Nanobody changes against adenylyl-sulfate kinase

The target is adenylyl-sulfate kinase from a Cytophagales bacterium.

Target sequence: MILWIAGQSKSGKTTLAKEFIKRIPDAVHLDGDRMRDTINKDLGLSQSDREENCWRIARLASELESQGKDVIVSVIAPYRELRWDIKRTIDCNFIILQGGMEHPDYPFEYDECACHSSSRNCAN

Starting nanobody, numbered sequentially like the target: DVQLQESGGGLVQAGGSLRLSCAASGSTSGIIIMGWWRQAPGKEREFVARIILDRRTQLADSVKGRFTISIDSAENTLALQMNRLKPEDTAVYYCFALSRGDYWGQGTQVTVSS

Modelled complex:
């Protein structure tokens, strides 16, 4: 299983991910800030770099799941079309958190799709 | 390893109310999300409501102020209280649980007559 917690900075993504791990204690946590401090250290804040950061994390999550791991991702992922493309490419569930701090350069695009991001049964 | 059983569907007049229930059984300790989705004839299945870690609720914009989601953690029973029902709420309603996988109930029909 892959679960992606998306939302603005300070919306509580990392806190919620830690609560999920209490119920699934062997799950792997891929945190956006930690990835940018480690394997994604080369990436900046442009839209193309934000998309690349999300795609690297999505591919890592998919590889870990193929090895039998449950994966919890906490990454902003502000672009609606990016989240839809990731969902179509990997089998994951999205949860979008409300609130937090909106950044003027990359405002969060909330979903308008009737087929919600939390289900594999949505069209992809 | 989670089994979900819905109940409480039926026929109701517009403006009326229904309460759906979903009983979860099996390996329920790893459930992190429970919720409701619905599918109208000829449409894609759509999100209605969910409860995260038995405490945080999210509702679709179309049902905010009319629907309420709750859980009895002791009995692993999810409920959806549906008030001020409209004909556009007519659908099959599916219970959903996220754990180590996606788990779905078989659905319960809700029909709202005008």
């Amino acid at each position: 299983m892959i679960l992606w917690i998306a939302g603005q900075s300070k919306s509580g993504k990392t806190t919620l991910a830690k609560e999920f791990i209490k119920r699934i204690p062997d799950a792997v946590h891929l945190d956006g800030d930690r990835m940018r401090d480690t394997i994604n250290k080369d990436l900046g804040l442009s839209q193309s770099d934000r998309e690349e950061n999300c795609w690297r994390i999505a591919r890592l999550a998919s590889e870990l799941e193929s090895q039998g791991k449950d994966v919890i991702v906490s990454v902003i992922a502000p672009y609606r079309e990016l989240r839809w493309d990731i969902k179509r490419t990997i089998d994951c569930n999205f949860i979008i958190l409300q609130g937090g701090m909106e950044h003027p350069d990359y405002p969060f695009e909330y979903d308008e799709c009737a087929c919600h991001s939390s289900s594999r049964n949505c069209a992809n | 390893d989670v089994q979900l059983q819905e109940s409480g569907g039926g026929l109701v007049q517009a403006g009326g109310s229904l309460r759906l229930s979903c009983a979860a059984s099996g390996s329920t300790s790893g459930i992190i999300i429970m919720g409701w989705w619905r599918q109208a004839p000829g449409k894609e299945r759509e999100f209605v409501a969910r409860i995260i870690l038995d405490r945080r609720t999210q509702l679709a914009d179309s049902v905010k102020g009319r629907f309420t989601i709750s859980i009895d953690s002791a009995e692993n029973t999810l409920a959806l209280q549906m008030n001020r029902l409209k004909p556009e709420d007519t659908a099959v309603y599916y219970c959903f649980a996220l754990s180590r996988g996606d788990y779905w109930g078989q659905g319960t029909q809700v029909t709202v007559s005008s």

Every structure and every effect on binding described here is a computational prediction, not a measurement.

1. How do Phe96→Tyr and Leu98→Met, both in the binder's CDR3, affect the starting design? Result: Predicted binding is reduced. Met98 meets the same target residues as the leucine, Met1, Leu3 and Asn93, but Tyr96 loses the phenylalanine's faint contact with Asn93. The binder also moves, taking its Ile52 off target Leu16. Either change could be responsible. The starting design remains the template, the best design so far and the basis for the next candidate.

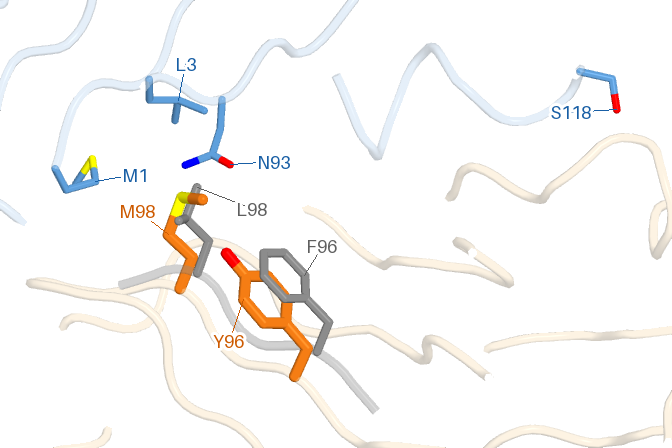
Leu98→Met and Phe96→Tyr near target Met1, Leu3 and Asn93, with old side chains gray, new ones orange and target residues blue. Throughout, dashed lines are the polar contacts of just the one model drawn; the discussion ignores those that don't recur across predictions.

2. What happens with Gly30→Arg and Ile32→Leu in CDR1? Result: Predicted binding is improved, and this candidate becomes the template. Leu32, like the isoleucine, rests against the target's Phe20, Arg23 and Ile24. Arg30 only grazes Ile24, whereas the glycine grazed Arg23 too. Leucine's different branching may suit this largely hydrophobic patch, but the contacts do not explain the gain or show which change supplies it.

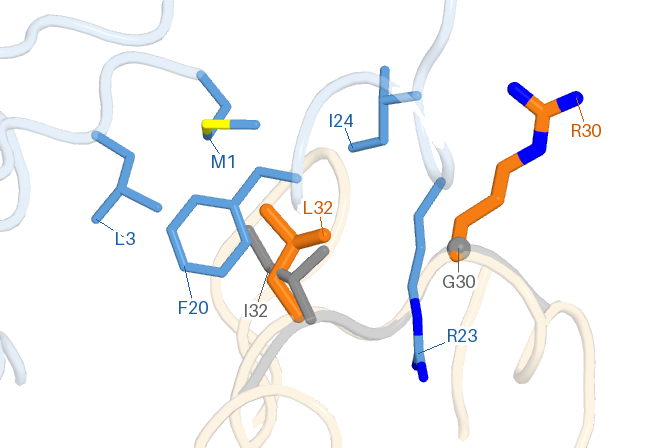
Ile32→Leu and Gly30→Arg, with target Phe20, Arg23 and Ile24.

3. What follows from Leu53→Thr in CDR2 together with Leu98→Gly in CDR3? Result: Predicted binding is greatly reduced, and the binder cannot be placed reliably. In the template, Leu53 lies along the target helix bearing Glu19, Phe20 and Arg23, while Leu98 covers the strand residues Leu3 and Asn93. Threonine is smaller and more polar, and glycine has no side chain, so the pair probably strips hydrophobic contact from two places at once.

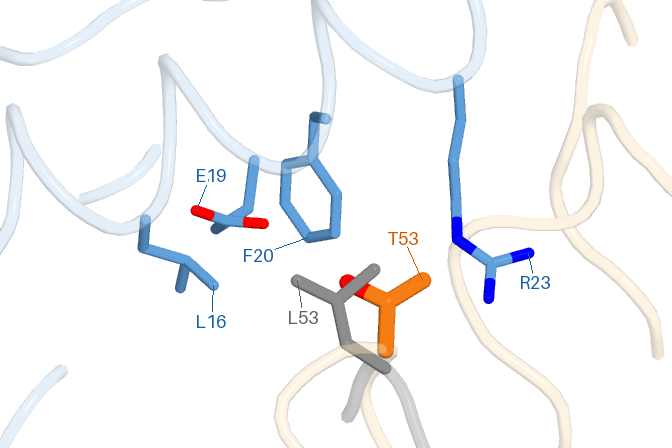
Leu53→Thr, with target Leu16, Glu19, Phe20 and Arg23.

4. How does the template respond to Ile33→Met in CDR1 and Leu53→Ile in CDR2? Result: The pair reduces predicted binding. Ile33 sat against target Ile95, but Met33 finds no lasting partner. Ile53 keeps the leucine's three neighbours. As the binder shifts, its Phe47 reaches target His116 and its Asp54 reaches Leu16, but Ile52 leaves target Ile95 and the salt bridge from Asp54 to target Arg23 breaks. Losing that bridge and two contacts with Ile95 plausibly outweighs the gains.

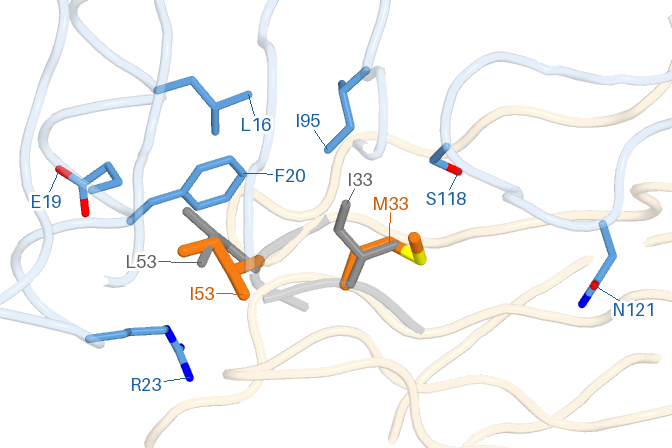
Leu53→Ile and Ile33→Met, with target Glu19, Phe20, Arg23 and Ile95.

5. What is the effect of Leu53→Phe and Arg56→Glu, both in CDR2? Result: Here predicted binding is reduced. Phe53 still touches the target's Glu19, Phe20 and Arg23, and position 56 only brushes Leu97 with either charge. However, the binder settles differently, and target Arg23 loses both its hydrogen bond to the backbone of binder Ile31 and its salt bridge to Asp54. The binder's Arg55 also ends up near it, positive beside positive. These disturbances around Arg23 are a likely cost.

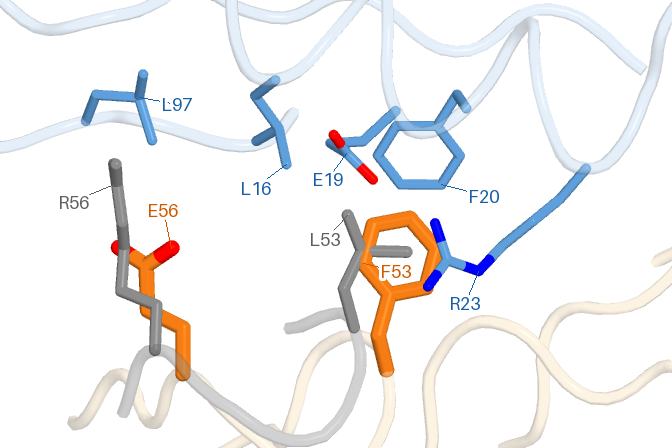
Leu53→Phe and Arg56→Glu, with target Glu19, Phe20, Arg23 and Leu97.

6. What comes of Leu32→Asn in CDR1 with Asp54→Asn in CDR2? Result: There is a large reduction in predicted binding. The binder adopts a different pose, in which Asn32 has left the Phe20, Arg23 and Ile24 patch to touch target Trp55 and hydrogen-bond to Arg59. Asn54 has no steady partner. With a hydrophobic side chain made polar and the charge that paired with Arg23 removed, the original site has probably lost two anchors.

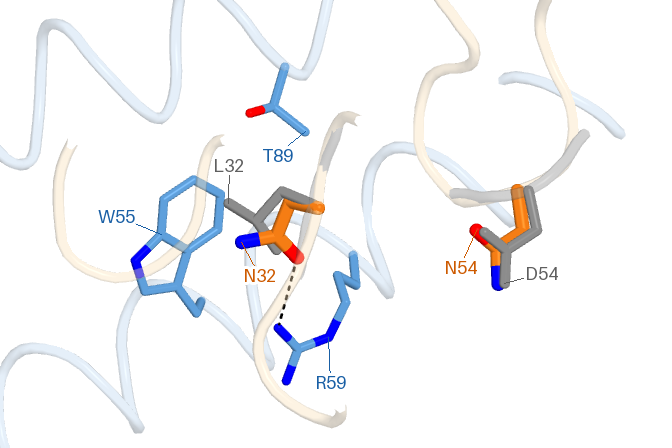
Leu32→Asn and Asp54→Asn, with the template overlaid on the candidate's pose and target Trp55, Arg59 and Thr89 drawn.

7. How does a candidate with Leu53→Met and Arg56→Pro in CDR2 fare? Result: Its predicted binding is reduced. Met53 keeps the leucine's neighbours, while Pro56 loses the light touch on target Leu97. In a shifted pose, binder Arg55 meets Leu97 and Arg100 meets Ile24, but the Asp54 bridge to target Arg23 goes, as does the hydrogen bond from binder Gln58 to the backbone of Ile96. Proline may reshape the loop, although methionine could contribute too.

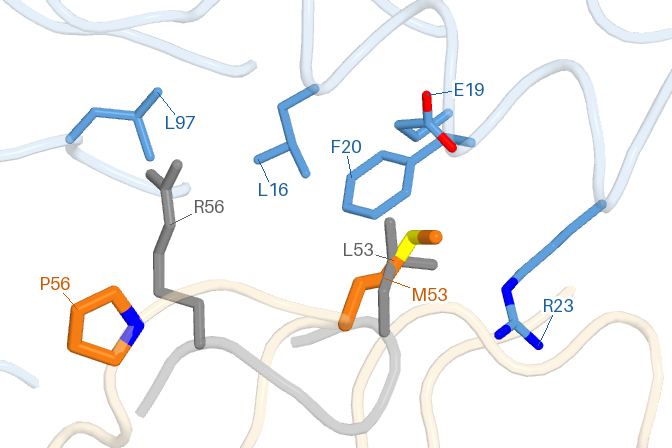
Leu53→Met and Arg56→Pro, with target Glu19, Phe20, Arg23 and Leu97.

8. What do Leu32→Trp in CDR1 and Leu53→Asp in CDR2 do? Result: They greatly reduce predicted binding, and no dependable pose emerges. Both leucines lay against the target's Phe20 and Arg23. Tryptophan may be too bulky for that space, and aspartate would put a negative charge beside hydrophobic Phe20 and acidic Glu19. Without a trustworthy structure, both explanations are tentative.

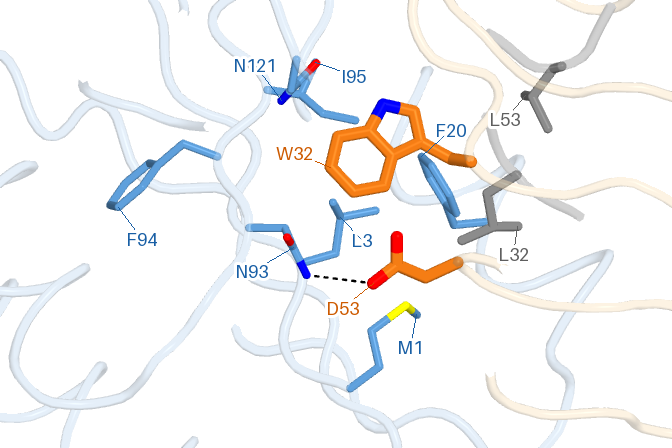
Leu32→Trp and Leu53→Asp, with target residues including Leu3, Phe20 and Ile95.

9. What results from Gln58→Leu in CDR2 and Leu98→Phe in CDR3? Result: Predicted binding is reduced by a wide margin. Leu58 cannot make the glutamine's hydrogen bond to the backbone of target Ile96. Phe98 touches target Met1 as well as Leu3 and Asn93, but the binder is displaced, breaking its Asp54 bridge to Arg23 and its Asp102 hydrogen bond to Asn93. The larger ring may push the partners out of register, though its effect is not isolated.

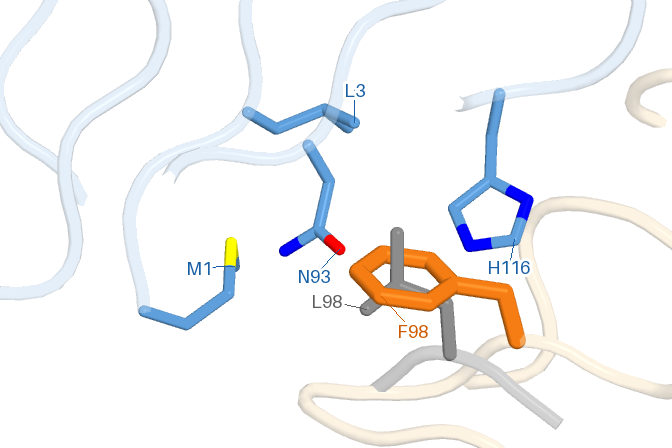
Leu98→Phe, with target Met1, Leu3, Asn93 and His116.

10. What happens when Leu32→Lys in CDR1 accompanies Ser99→Val in CDR3? Result: A large reduction in binding is predicted, with no reliable placement of the binder. Ser99 had only a glancing contact with target Met1, whereas Leu32 was seated on Phe20, Arg23 and Ile24. Lysine would bring a positive charge to hydrophobic residues and an arginine, making it the likelier culprit, though valine could also disturb CDR3.

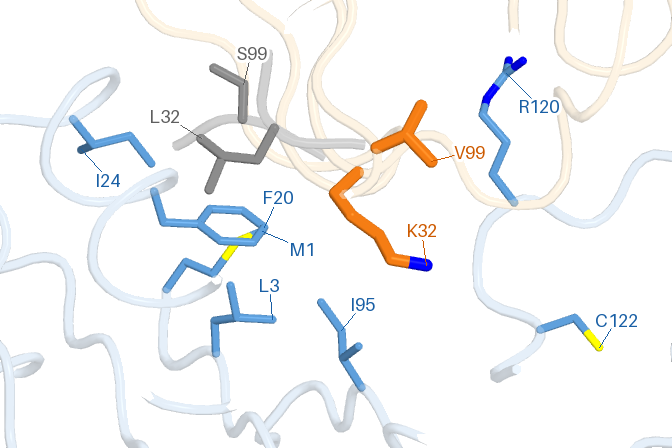
Leu32→Lys and Ser99→Val, with target Met1, Leu3, Phe20 and Ile24.

11. How do Arg100→Trp and Gly101→Phe in CDR3 compare with the template? Result: Predicted binding is much reduced, and the pose becomes uncertain. Arg100 formed a salt bridge with target Asp70, which tryptophan cannot replace. Gly101 had no regular target contact, but its flexibility may help the loop take its shape. Two adjacent aromatic rings could also crowd the site.

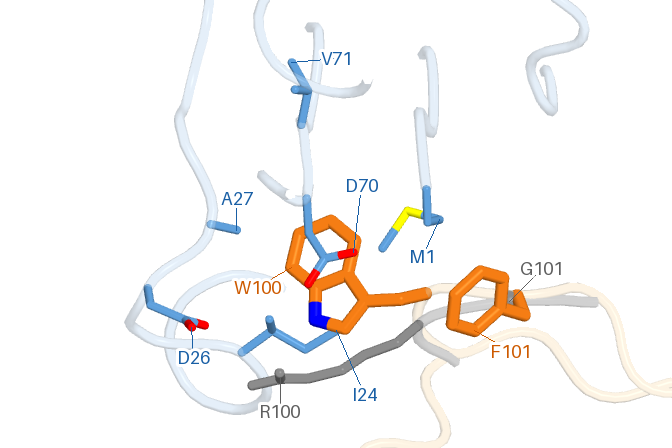
Arg100→Trp and Gly101→Phe, laid onto the template's pose, with target Met1, Ile24, Asp26 and Asp70.

12. What is the outcome of Ile33→Phe in CDR1 and Gln58→Glu in CDR2? Result: The pair improves predicted binding and is carried into the template. Phe33 keeps the contact with target Ile95 and extends to Asn93. Glu58 gives up the hydrogen bond to the Ile96 backbone and only skims Ile95 and Ile96. Elsewhere, binder Phe47, Leu98 and Arg100 gain contacts with target Ser118, Met1 and Ile24, respectively. Fuller coverage of the strand by the ring is a plausible reason, but the changes are not separated.

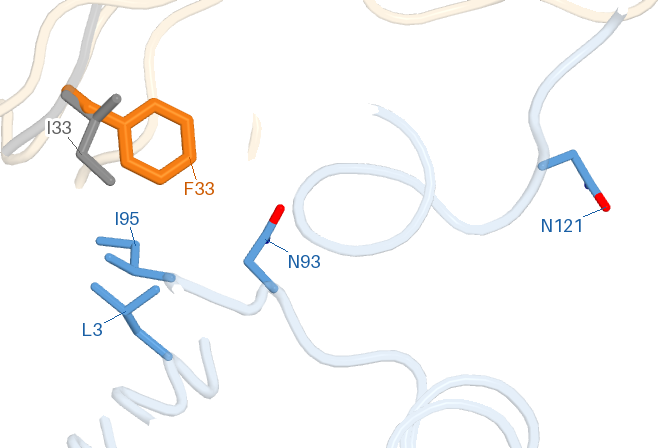
Ile33→Phe, with target Leu3, Asn93, Ile95 and Asn121.

13. What do Glu58→Tyr in CDR2 and Arg100→Glu in CDR3 bring? Result: Predicted binding is sharply reduced. In the template, Arg100 lies against target Ile24 and Asp70 and forms salt bridges with Asp26 and Asp70. Glu100 merely brushes Met1 and Asp70, and is presumably repelled by the acidic pair. Tyr58 makes only faint contacts, with target Gln98 and Asn124. The binder shifts, and its Phe47 leaves target Ala114 and Ser118.

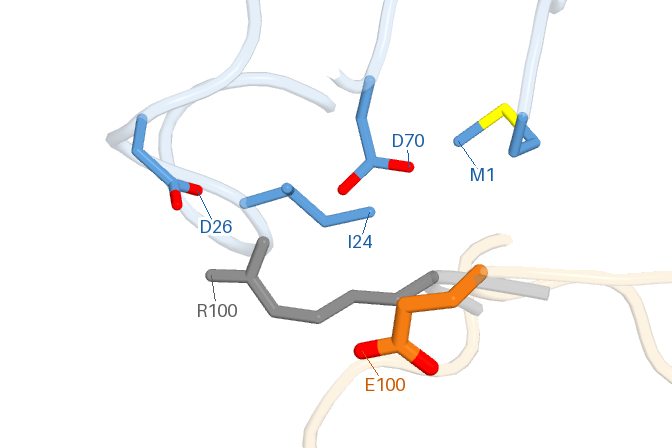
Arg100→Glu, with target Met1, Ile24, Asp26 and Asp70.

14. How about Arg56→Lys in CDR2 with Arg100→Leu in CDR3? Result: This combination reduces predicted binding. Lys56 keeps the arginine's charge and its slight contact with target Leu97. Leu100 still reaches target Ile24 but loses both salt bridges, and the contacts of binder Phe47 with Ser118 and Leu98 with Met1 also disappear. Since so little alters at 56, the missing charge at 100 is the likelier cause.

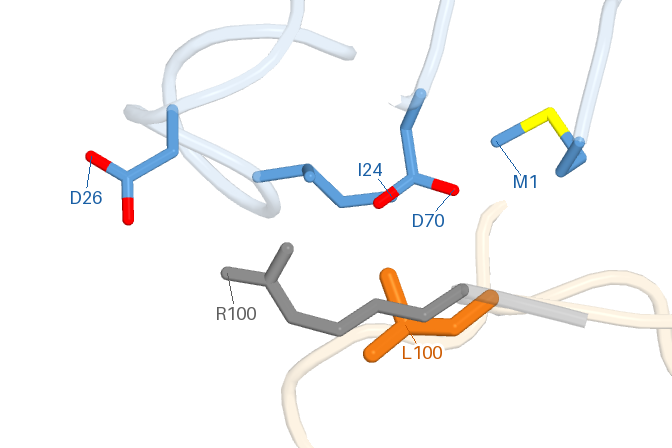
Arg100→Leu, with target Met1, Ile24, Asp26 and Asp70.

15. What follows from the adjacent CDR1 changes Leu32→Phe and Phe33→Tyr? Result: Predicted binding is greatly reduced, and no pose can be trusted. Leu32 fitted against the target's Phe20, Arg23 and Ile24, and Phe33 against Asn93 and Ile95. Both replacements are larger. A ring at 32 may crowd the helix, as suspected for tryptophan, but this pair alone cannot clear the tyrosine.

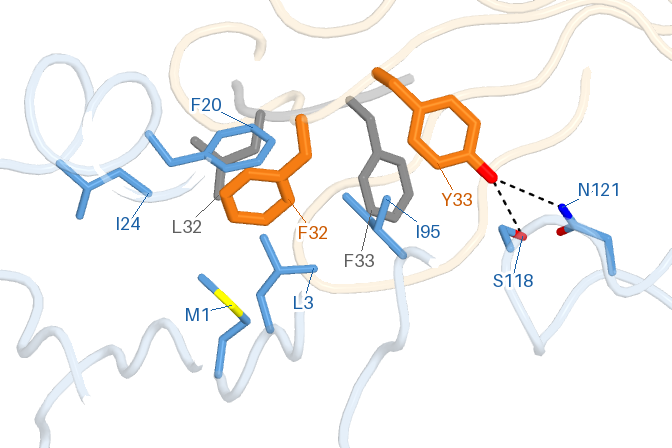
Leu32→Phe and Phe33→Tyr, with target Leu3, Phe20, Ile24 and Ile95.

16. What is the effect of Ile31→Val in CDR1 and Asp102→Asn in CDR3? Result: Predicted binding is improved, and both changes enter the template. Val31 preserves the backbone hydrogen bond to target Arg23. Asn102 hydrogen-bonds to target Asn93, which the template's aspartate only grazed, perhaps because an amide can donate as well as accept. The binder's framework residues Trp37 and Phe47 now meet target Asn124, with Phe47 leaving Ala114 and Ser118, and binder Arg50 gains contact with Ile95. The credit cannot be divided between the changes.

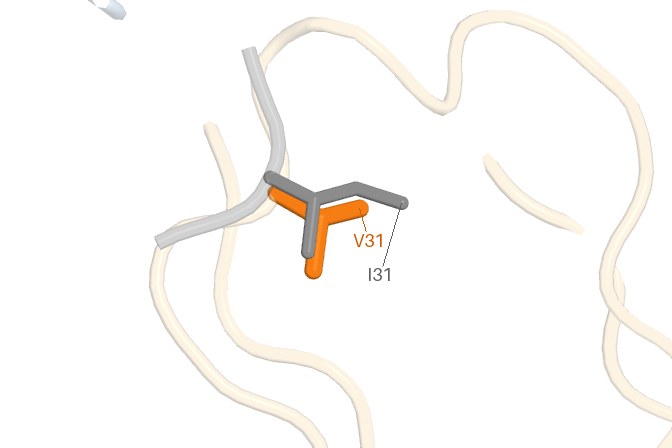
Ile31→Val, with no target residue close enough to be drawn.

17. How do Arg30→Thr and Phe33→Tyr in CDR1 fare together? Result: Predicted binding is essentially unchanged, and the template stays. Thr30 rests on target Ile24, where the arginine only brushed Arg23, Ile24 and Pro25. Tyr33 keeps Ile95 but not Asn93, and binder Phe47 and Arg50 lose their contacts with target Asn124. Gains and losses may cancel. Tyrosine is tolerated here, which suggests that Leu32→Phe was the main problem in candidate 15.

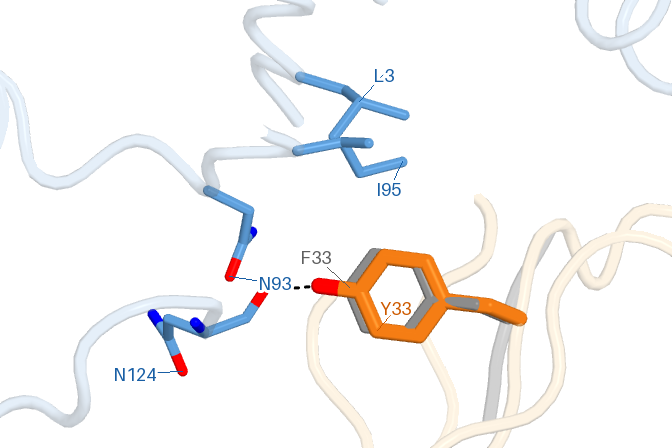
Phe33→Tyr, with target Leu3, Asn93, Ile95 and Asn124.

18. What comes of Val31→Glu in CDR1 and Leu53→Trp in CDR2? Result: The reduction in predicted binding is large. Glu31 loses the backbone hydrogen bond to target Arg23 and hardly reaches it, despite their opposite charges. Trp53 touches Glu19 and Arg23 but not Phe20. Although the backbone of binder Ser29 now bonds to Arg23, the Asp54 salt bridge is lost, as is binder Arg50's contact with Ile95. Tryptophan may be too large to sit where leucine did, though glutamate may share the blame.

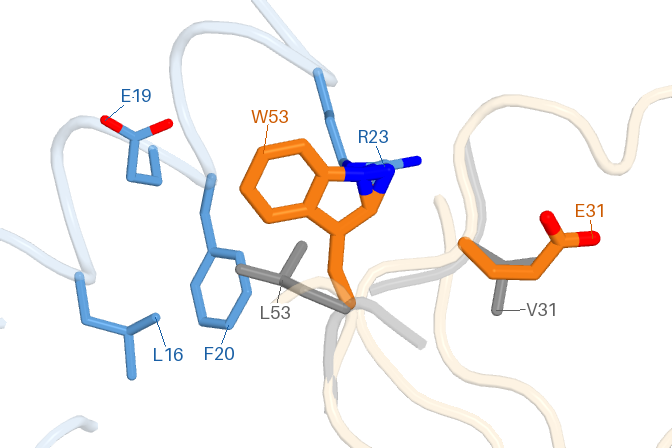
Leu53→Trp and Val31→Glu, with target Leu16, Glu19, Phe20 and Arg23.

The best design is candidate 16, which carries Gly30→Arg, Ile31→Val, Ile32→Leu, Ile33→Phe, Gln58→Glu and Asp102→Asn. Its predicted binding is greatly improved over the start, and its interface is modelled with confidence.

Final sequence: DVQLQESGGGLVQAGGSLRLSCAASGSTSRVLFMGWWRQAPGKEREFVARIILDRRTELADSVKGRFTISIDSAENTLALQMNRLKPEDTAVYYCFALSRGNYWGQGTQVTVSS

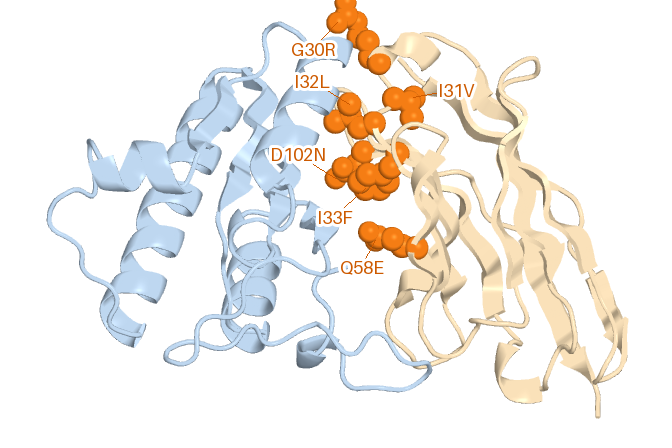
The whole final complex, with the target pale blue, the binder pale orange and the side chains that differ from the start as orange spheres.

What does this target want from a binder? Because the changes came in pairs, the preferences at single positions are inferences. Around the target's Glu19, Phe20, Arg23 and Ile24, the predictions favor medium-sized aliphatic side chains: leucine at binder positions 32 and 53, supported by Ile52. They also favor holding Arg23 with the backbone of residue 31 and with an aspartate at 54.

On the target's strands, the predictions favor an aromatic ring at binder position 33 over Ile95, leucine at 98 against Met1, Leu3 and Asn93, and asparagine at 102 to hydrogen-bond with Asn93. The acidic pair Asp26 and Asp70 is best met by arginine at 100. In the final model, binder Arg50 adds hydrogen bonds to the Phe94 backbone and Asn124, while framework residues Trp37, Glu46, Phe47 and Ser62 engage the target's Cys115, His116 and Asn124.

The predictions argue against polar, charged or aromatic residues at 32, any of the tested replacements for Leu53 or Leu98, and loss of the positive charge at 100. They also argue against changes that keep their own contacts but pull the binder's Asp54 away from target Arg23.